Biochemist: An aspartate sits in a loop near the end of our target, a helix-turn-helix domain-containing protein from Actinomycetes. How does the nanobody meet it and the surrounding surface?

The target: MMSSTLAEALVLRLLQPGGQLTDRQVADGTGLSLRRTRRALRSLHHIGFLRQPPHRQAWELSLSGHAYTKTPTGQAMLDVPRSEITT

The starting nanobody: QVQLVETGGGLVQPGGSLRLSCAASGFTFSYFVMGWARQVPGKGLEWVSYISLGGNAYYQSSVKGRFTISRDNAKSTVYLQMNSLKPEDTAVYYCARITLRGLILGLSEDTAYWGQGTQVTVSS

Backbone model:
Amino acid sequence: MMSSTLAEALVLRLLQPGGQLTDRQVADGTGLSLRRTRRALRSLHHIGFLRQPPHRQAWELSLSGHAYTKTPTGQAMLDVPRSEITT
Amino acid sequence: QVQLVETGGGLVQPGGSLRLSCAASGFTFSYFVMGWARQVPGKGLEWVSYISLGGNAYYQSSVKGRFTISRDNAKSTVYLQMNSLKPEDTAVYYCARITLRGLILGLSEDTAYWGQGTQVTVSS
Repeated sequence: MMSSTLAEALVLRLLQPGGQLTDRQVADGTGLSLRRTRRALRSLHHIGFLRQPPHRQAWELSLSGHAYTKTPTGQAMLDVPRSEITT
Repeated sequence: QVQLVETGGGLVQPGGSLRLSCAASGFTFSYFVMGWARQVPGKGLEWVSYISLGGNAYYQSSVKGRFTISRDNAKSTVYLQMNSLKPEDTAVYYCARITLRGLILGLSEDTAYWGQGTQVTVSS
């Protein structure tokens, strides 16, 4: 099954402030299952929006990922219902 | 398993209105950005409108102010209200389940899942 747009959007929103998070930390922060989290991370990594820092099992937004979040289409992508956002 | 079924096309005079509907099944509708594209005779596929997960609408400049996209997540349906129709709006209109790649790269066969399409003809 392909990653859903919602799952990808939630991961981007979580990583947008910065920082480096493991698969499990991303799952905890988004409220997604670990399986859905990994599919979304793989999808975002494939298109170049994520990177993994050396010597770490963690994810962060790439420069391209950060740039995308500031575009009109990126802002539309990040526009999710508040009910889907974990606080 | 994924199914998108467009209805509401037809023949109208310039200045007329049509409302397109797209019934979706086989996936969790609320998880996806949805939209409309059109195939104009002799031209390529072009996007028309999309609606975000949060319900905000985005439009190609040529239709902005005349077309309105909306979604009903409870009915797994996306709509396109088309007003003030012009002959250049003549096309096959496709409902689309849009991927992240489609939002970045534009519309093609591998950046969205498409319905069968519905013909809209605007002619005197």

Structural biologist: All structures and binding effects here are computed, not measured. Numbering runs sequentially along each chain, without an antibody scheme. That aspartate, target Asp79, hydrogen-bonds with Ser52, Gly54 and Asn56 in the binder's CDR2. In CDR1, Tyr31 lies against target Ser4, Leu6 and Arg36. In CDR3, Leu100, Leu103 and Ile104 cover a largely hydrophobic patch that includes target Ile47, Phe49, Tyr68 and Met77. Each trial alters the best binder so far, which we call the reference.

Biochemist: What's the verdict on Gly54 to Pro?

Structural biologist: Unfavourable, with weaker predicted binding. The glycine makes a backbone-to-backbone hydrogen bond with target Asp79, while the variant cannot be placed reliably. Proline restricts the backbone and lacks an amide hydrogen, so it may not support that arrangement.

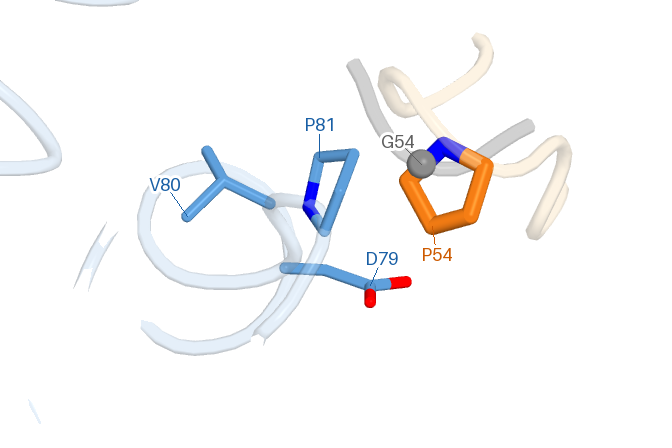
Gly54 to Pro beside target Asp79, Val80 and Pro81, with the old residue gray, the new one orange and the target's residues blue. Here and below, any dashes link polar atoms that lie close in one sampled model; the text goes by what most predictions agree on, which may be fewer bonds.

Biochemist: How would you describe the impact of Val33 to Tyr?

Structural biologist: Negative, by prediction. This CDR1 valine only grazes target Thr5, and with tyrosine no dependable binding position emerges. The ring may be too large for the space.

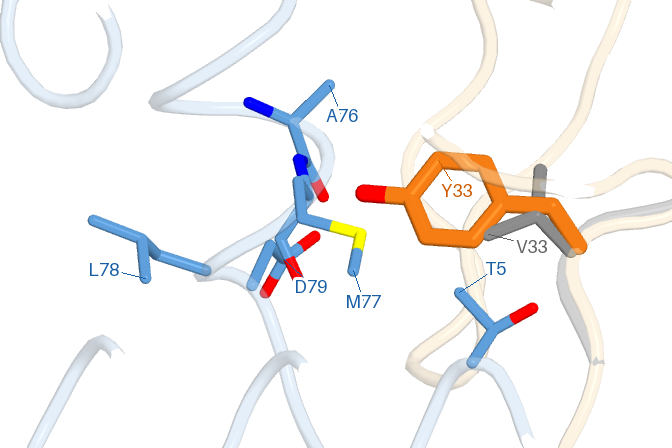
Val33 to Tyr, overlaid on the reference's pose, near target Thr5, Ala76, Met77 and Asp79.

Biochemist: Is Gly54 to Arg predicted to strengthen or weaken binding?

Structural biologist: To weaken it. The modelled complex is too uncertain to show whether the backbone bond to target Asp79 survives. Since flexible arginine loses as rigid proline does, I suspect the loop needs glycine's small size or unusual backbone angles.

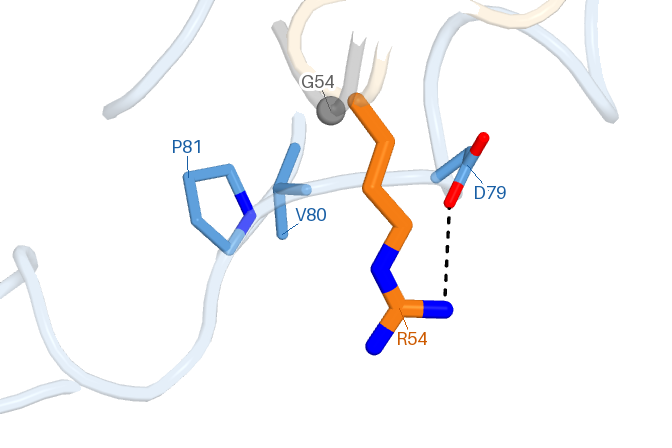
Gly54 to Arg beside target Asp79, Val80 and Pro81.

Biochemist: Does Gly55 to Glu with Asn56 to Gln tend to improve or spoil binding?

Structural biologist: It tends to spoil it in the predictions. In the reference, Gly55 brushes target Asp79 and Asn56 hydrogen-bonds to it; the variant's contacts are unresolved. Glutamate might repel the aspartate, or the longer glutamine might overshoot, but the effects cannot be separated.

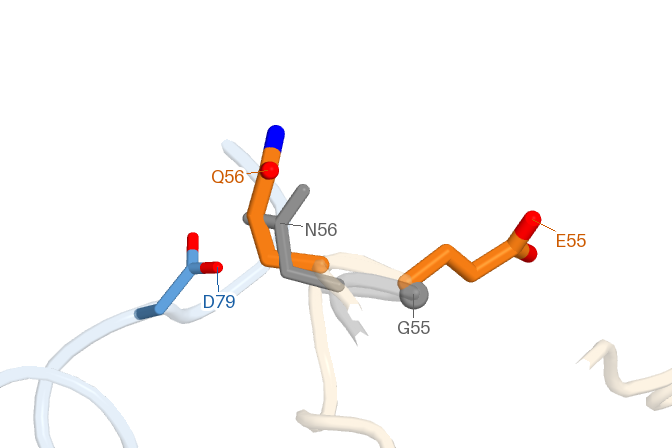
Gly55 to Glu and Asn56 to Gln beside target Asp79.

Biochemist: Does Gly54 to Phe with Ser108 to Asp give a stronger binder than the reference?

Structural biologist: No, a weaker one is predicted, with no settled position on the target. Binder Ser108, in CDR3, has no lasting contact to lose, whereas Gly54 bonds to target Asp79. The earlier trials make losing glycine the likelier cause, without clearing the other replacement.

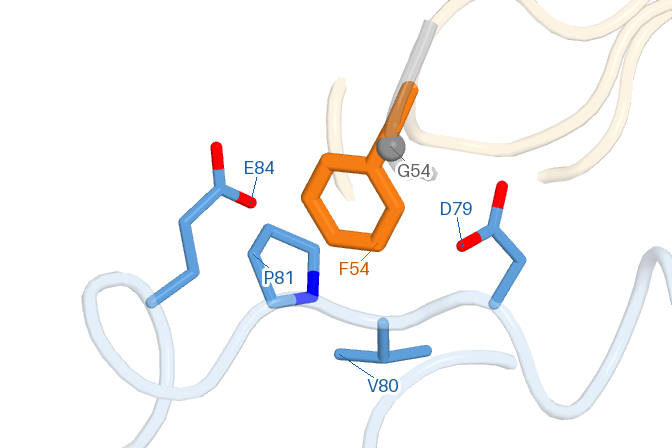
Gly54 to Phe near target Asp79, Val80, Pro81 and Glu84.

Biochemist: Estimate whether Val33 to Tyr with Leu105 to Ser improves, impairs or maintains binding.

Structural biologist: It likely impairs it, the predictions say. Binder Val33 only skims target Thr5, and Leu105 in CDR3 has no regular partner. The new contacts cannot be assigned, but serine evidently does not rescue the tyrosine.

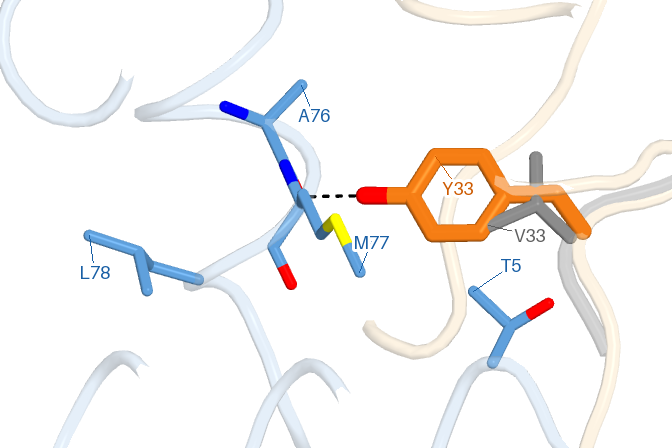
Val33 to Tyr near target Thr5, Ala76, Met77 and Leu78.

Biochemist: What's the verdict on Tyr31 to Trp with Gly54 to His?

Structural biologist: Unfavourable: predicted binding weakens, and the starting design remains the reference. Both original residues make backbone hydrogen bonds, Tyr31 with target Thr5 and Leu6, and Gly54 with target Asp79. The variant has no trustworthy placement. Losing glycine could be enough, so tryptophan's own effect is unknown.

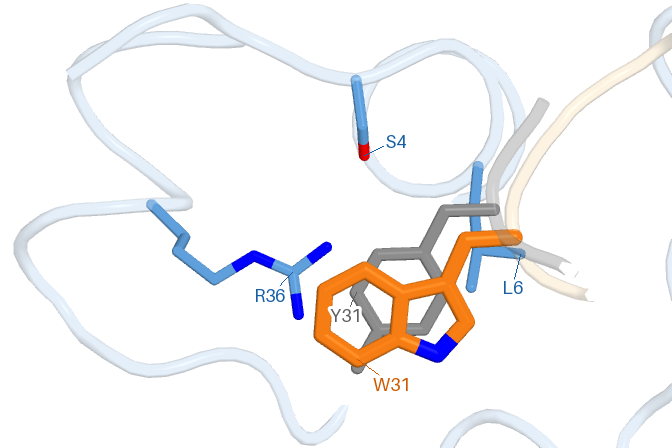
Tyr31 to Trp beside target Ser4, Leu6 and Arg36.

Biochemist: How would you describe the impact of Ser30 to Arg with Tyr31 to Glu?

Structural biologist: Strongly positive in the predictions, and both enter the reference. Binder Ser30 has no stable contact, but Arg30 forms a salt bridge with target Glu84. Binder Glu31 keeps the backbone bonds, adds a hydrogen bond to target Ser4, and swaps packing against target Arg36 for a salt bridge. Elsewhere, binder Leu100 loses contact with target Leu44. Charge pairing plausibly explains the gain, though this trial cannot apportion it.

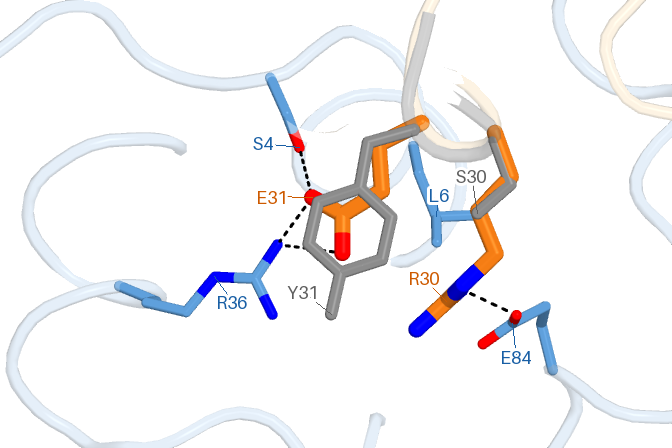
Ser30 to Arg and Tyr31 to Glu with target Ser4, Leu6, Arg36 and Glu84.

Biochemist: Is Arg30 to Asn with Ile104 to Met predicted to strengthen or weaken binding?

Structural biologist: To weaken it greatly, leaving the binder's position uncertain. Neutral asparagine cannot reproduce the salt bridge to target Glu84, and flexible methionine may fit target Phe49 and Tyr68 less snugly than isoleucine. Either could contribute.

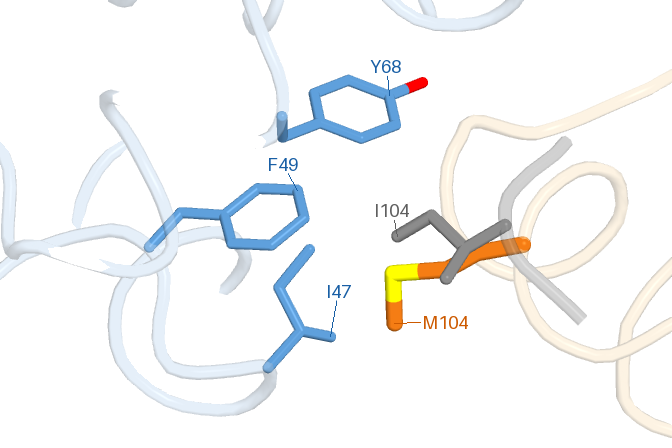
Ile104 to Met near target Ile47, Phe49 and Tyr68.

Biochemist: Does Val33 to Ile with Tyr113 to Phe tend to improve or spoil binding?

Structural biologist: It tends to improve predicted binding, so both are carried forward. Where valine hardly reaches target Thr5, isoleucine nestles against both Thr5 and Met77, although binder Thr99 loses its packing with target Met2. Position 113 in CDR3 makes no persistent contact either way. Isoleucine's extra carbon may fill a gap too small for tyrosine, but that replacement is not tested alone.

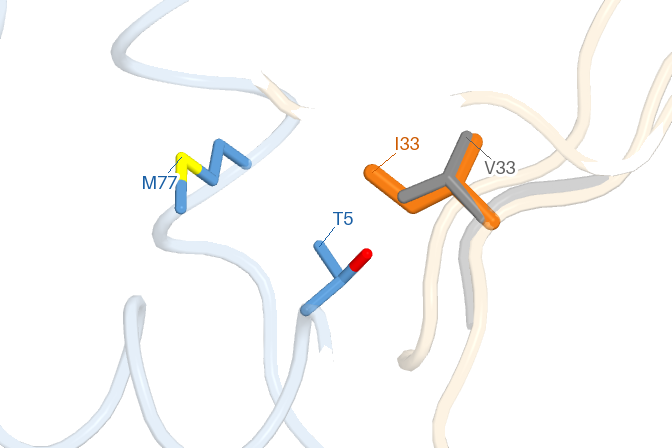
Val33 to Ile beside target Thr5 and Met77.

Biochemist: Does Arg30 to Lys with Ser52 to Lys give a stronger binder than the reference?

Structural biologist: No, it is predicted to be far weaker, and no reliable complex emerges. Binder Ser52 hydrogen-bonds to target Asp79 at close quarters, where lysine may be too long despite its attractive charge. At position 30, lysine stays positive but may not meet target Glu84 as arginine does.

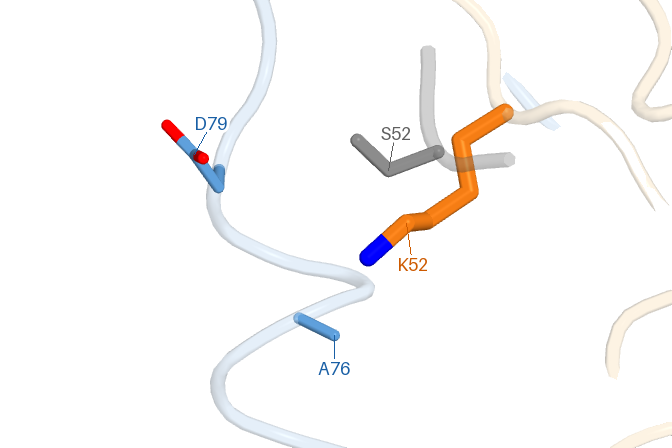
Ser52 to Lys near target Ala76 and Asp79.

Biochemist: Estimate whether Glu31 to Ile with Thr99 to Glu improves, impairs or maintains binding.

Structural biologist: It is expected to impair it severely. Isoleucine cannot make glutamate's side-chain bonds to target Ser4 and Arg36. Binder Thr99, in CDR3, lightly touches target Met2, and a charge there might be costly. With no credible placement of the variant, both explanations remain guesses.

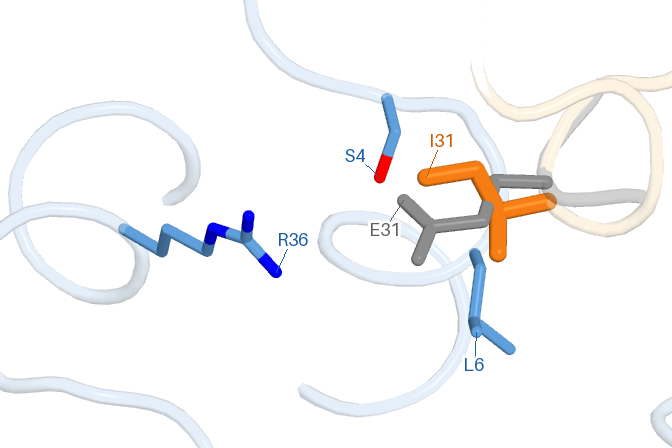
Glu31 to Ile beside target Ser4, Leu6 and Arg36.

Biochemist: What's the verdict on Glu31 to Tyr alone?

Structural biologist: Neutral. Predicted binding is about the same, and the reference keeps Glu31. Tyrosine preserves the backbone bonds to target Thr5 and Leu6. It gives up the hydrogen bond to target Ser4, and trades the salt bridge with target Arg36 for packing and a hydrogen bond. That bridge therefore seems dispensable, which suggests binder Arg30 supplies much of the earlier large gain.

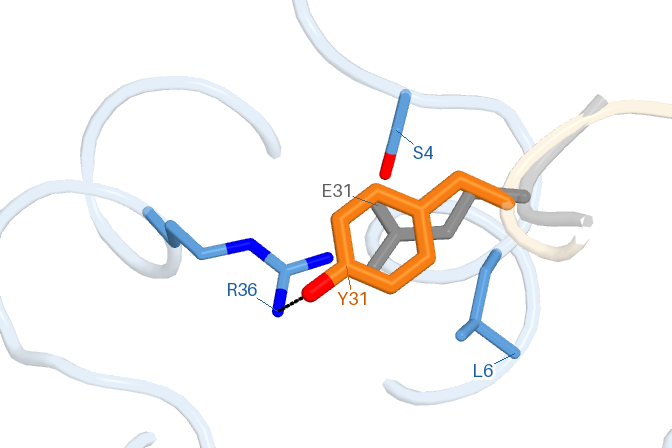
Glu31 to Tyr beside target Ser4, Leu6 and Arg36.

Biochemist: How would you describe the impact of Ile104 to Trp?

Structural biologist: Negative, as modelled. Both side chains rest against target Phe49 and Tyr68, so the contacts alone do not explain the loss. Perhaps the broad indole fits that surface less comfortably than isoleucine.

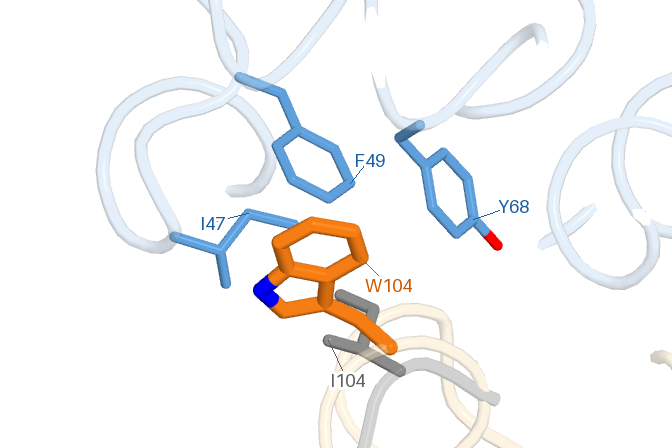
Ile104 to Trp near target Ile47, Phe49 and Tyr68.

Biochemist: Is Arg101 to Leu predicted to strengthen or weaken binding?

Structural biologist: To strengthen it, and leucine joins the reference. Neither residue touches the target consistently in this comparison, so no direct contact accounts for it. Removing a charge beside CDR3's hydrophobic residues might help the loop settle.

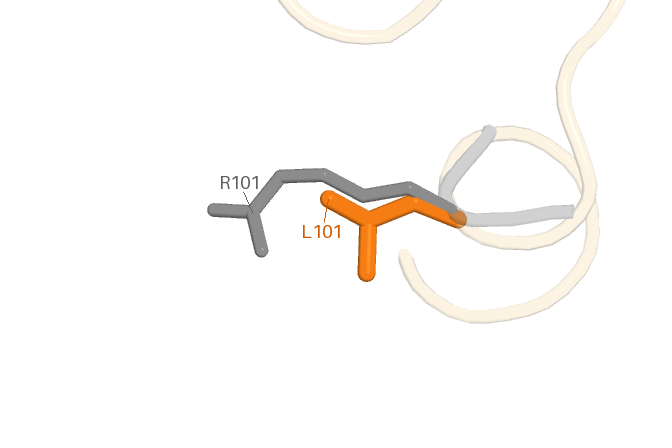
Arg101 to Leu, with no target residue close enough to be drawn.

Biochemist: Does Phe32 to Trp tend to improve or spoil binding?

Structural biologist: It tends to improve computed binding, and it is kept. In CDR1, phenylalanine lies against target Ser4, whereas tryptophan spans Met2, Ser3 and Ser4. Binder Ile33 also gains a backbone hydrogen bond to target Thr5, while packing is lost between binder Glu31 and target Ser4, and between binder Leu53 and target Thr5. The wider ring probably holds the target's N-terminal segment more fully.

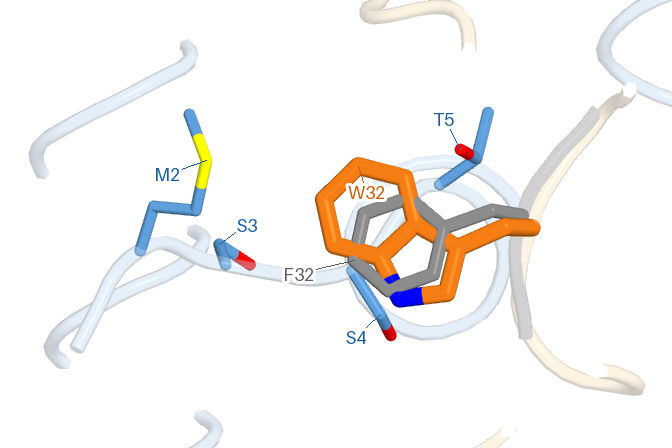
Phe32 to Trp beside target Met2, Ser3, Ser4 and Thr5.

Biochemist: Which design comes out best overall?

Structural biologist: The one carrying Ser30 to Arg, Tyr31 to Glu, Phe32 to Trp, Val33 to Ile, Arg101 to Leu and Tyr113 to Phe. It is predicted to bind far better than the starting nanobody, with a confidently modelled interface in which binder Leu101 now meets target Ile47.

Its sequence: QVQLVETGGGLVQPGGSLRLSCAASGFTFREWIMGWARQVPGKGLEWVSYISLGGNAYYQSSVKGRFTISRDNAKSTVYLQMNSLKPEDTAVYYCARITLLGLILGLSEDTAFWGQGTQVTVSS

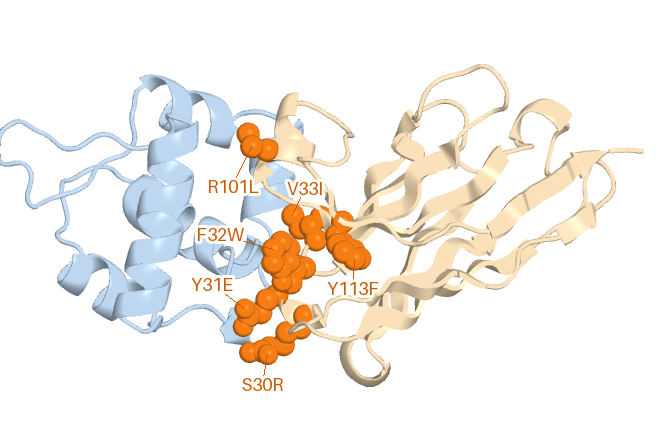
The whole final complex, with the target pale blue, the binder pale orange and side chains that differ from the start as orange spheres.

Biochemist: So what does this target want from a binder?

Structural biologist: In CDR1, the predictions favour arginine at 30, facing target Glu84, and either glutamate or tyrosine at 31, engaging target Arg36 while the backbone bonds to target Thr5 and Leu6. They favour a broad tryptophan at 32 over the target's N-terminus, and a medium aliphatic side chain at 33 against target Thr5 and Met77, where tyrosine fares poorly.

Around target Asp79, they favour keeping CDR2's small residues: glycine at 54, and the neutral hydrogen-bonding Ser52 and Asn56. Longer or charged side chains there are best avoided, though the evidence at 52, 55 and 56 comes only from paired replacements.

In CDR3, they favour leucines at 100, 101 and 103 and isoleucine at 104 over target Ile47, Phe49, Tyr68 and Met77, with 100 and 103 supported by contacts alone. On this patch, predicted binding is better with moderate aliphatic side chains than with a charged arginine at 101 or a bulky tryptophan at 104.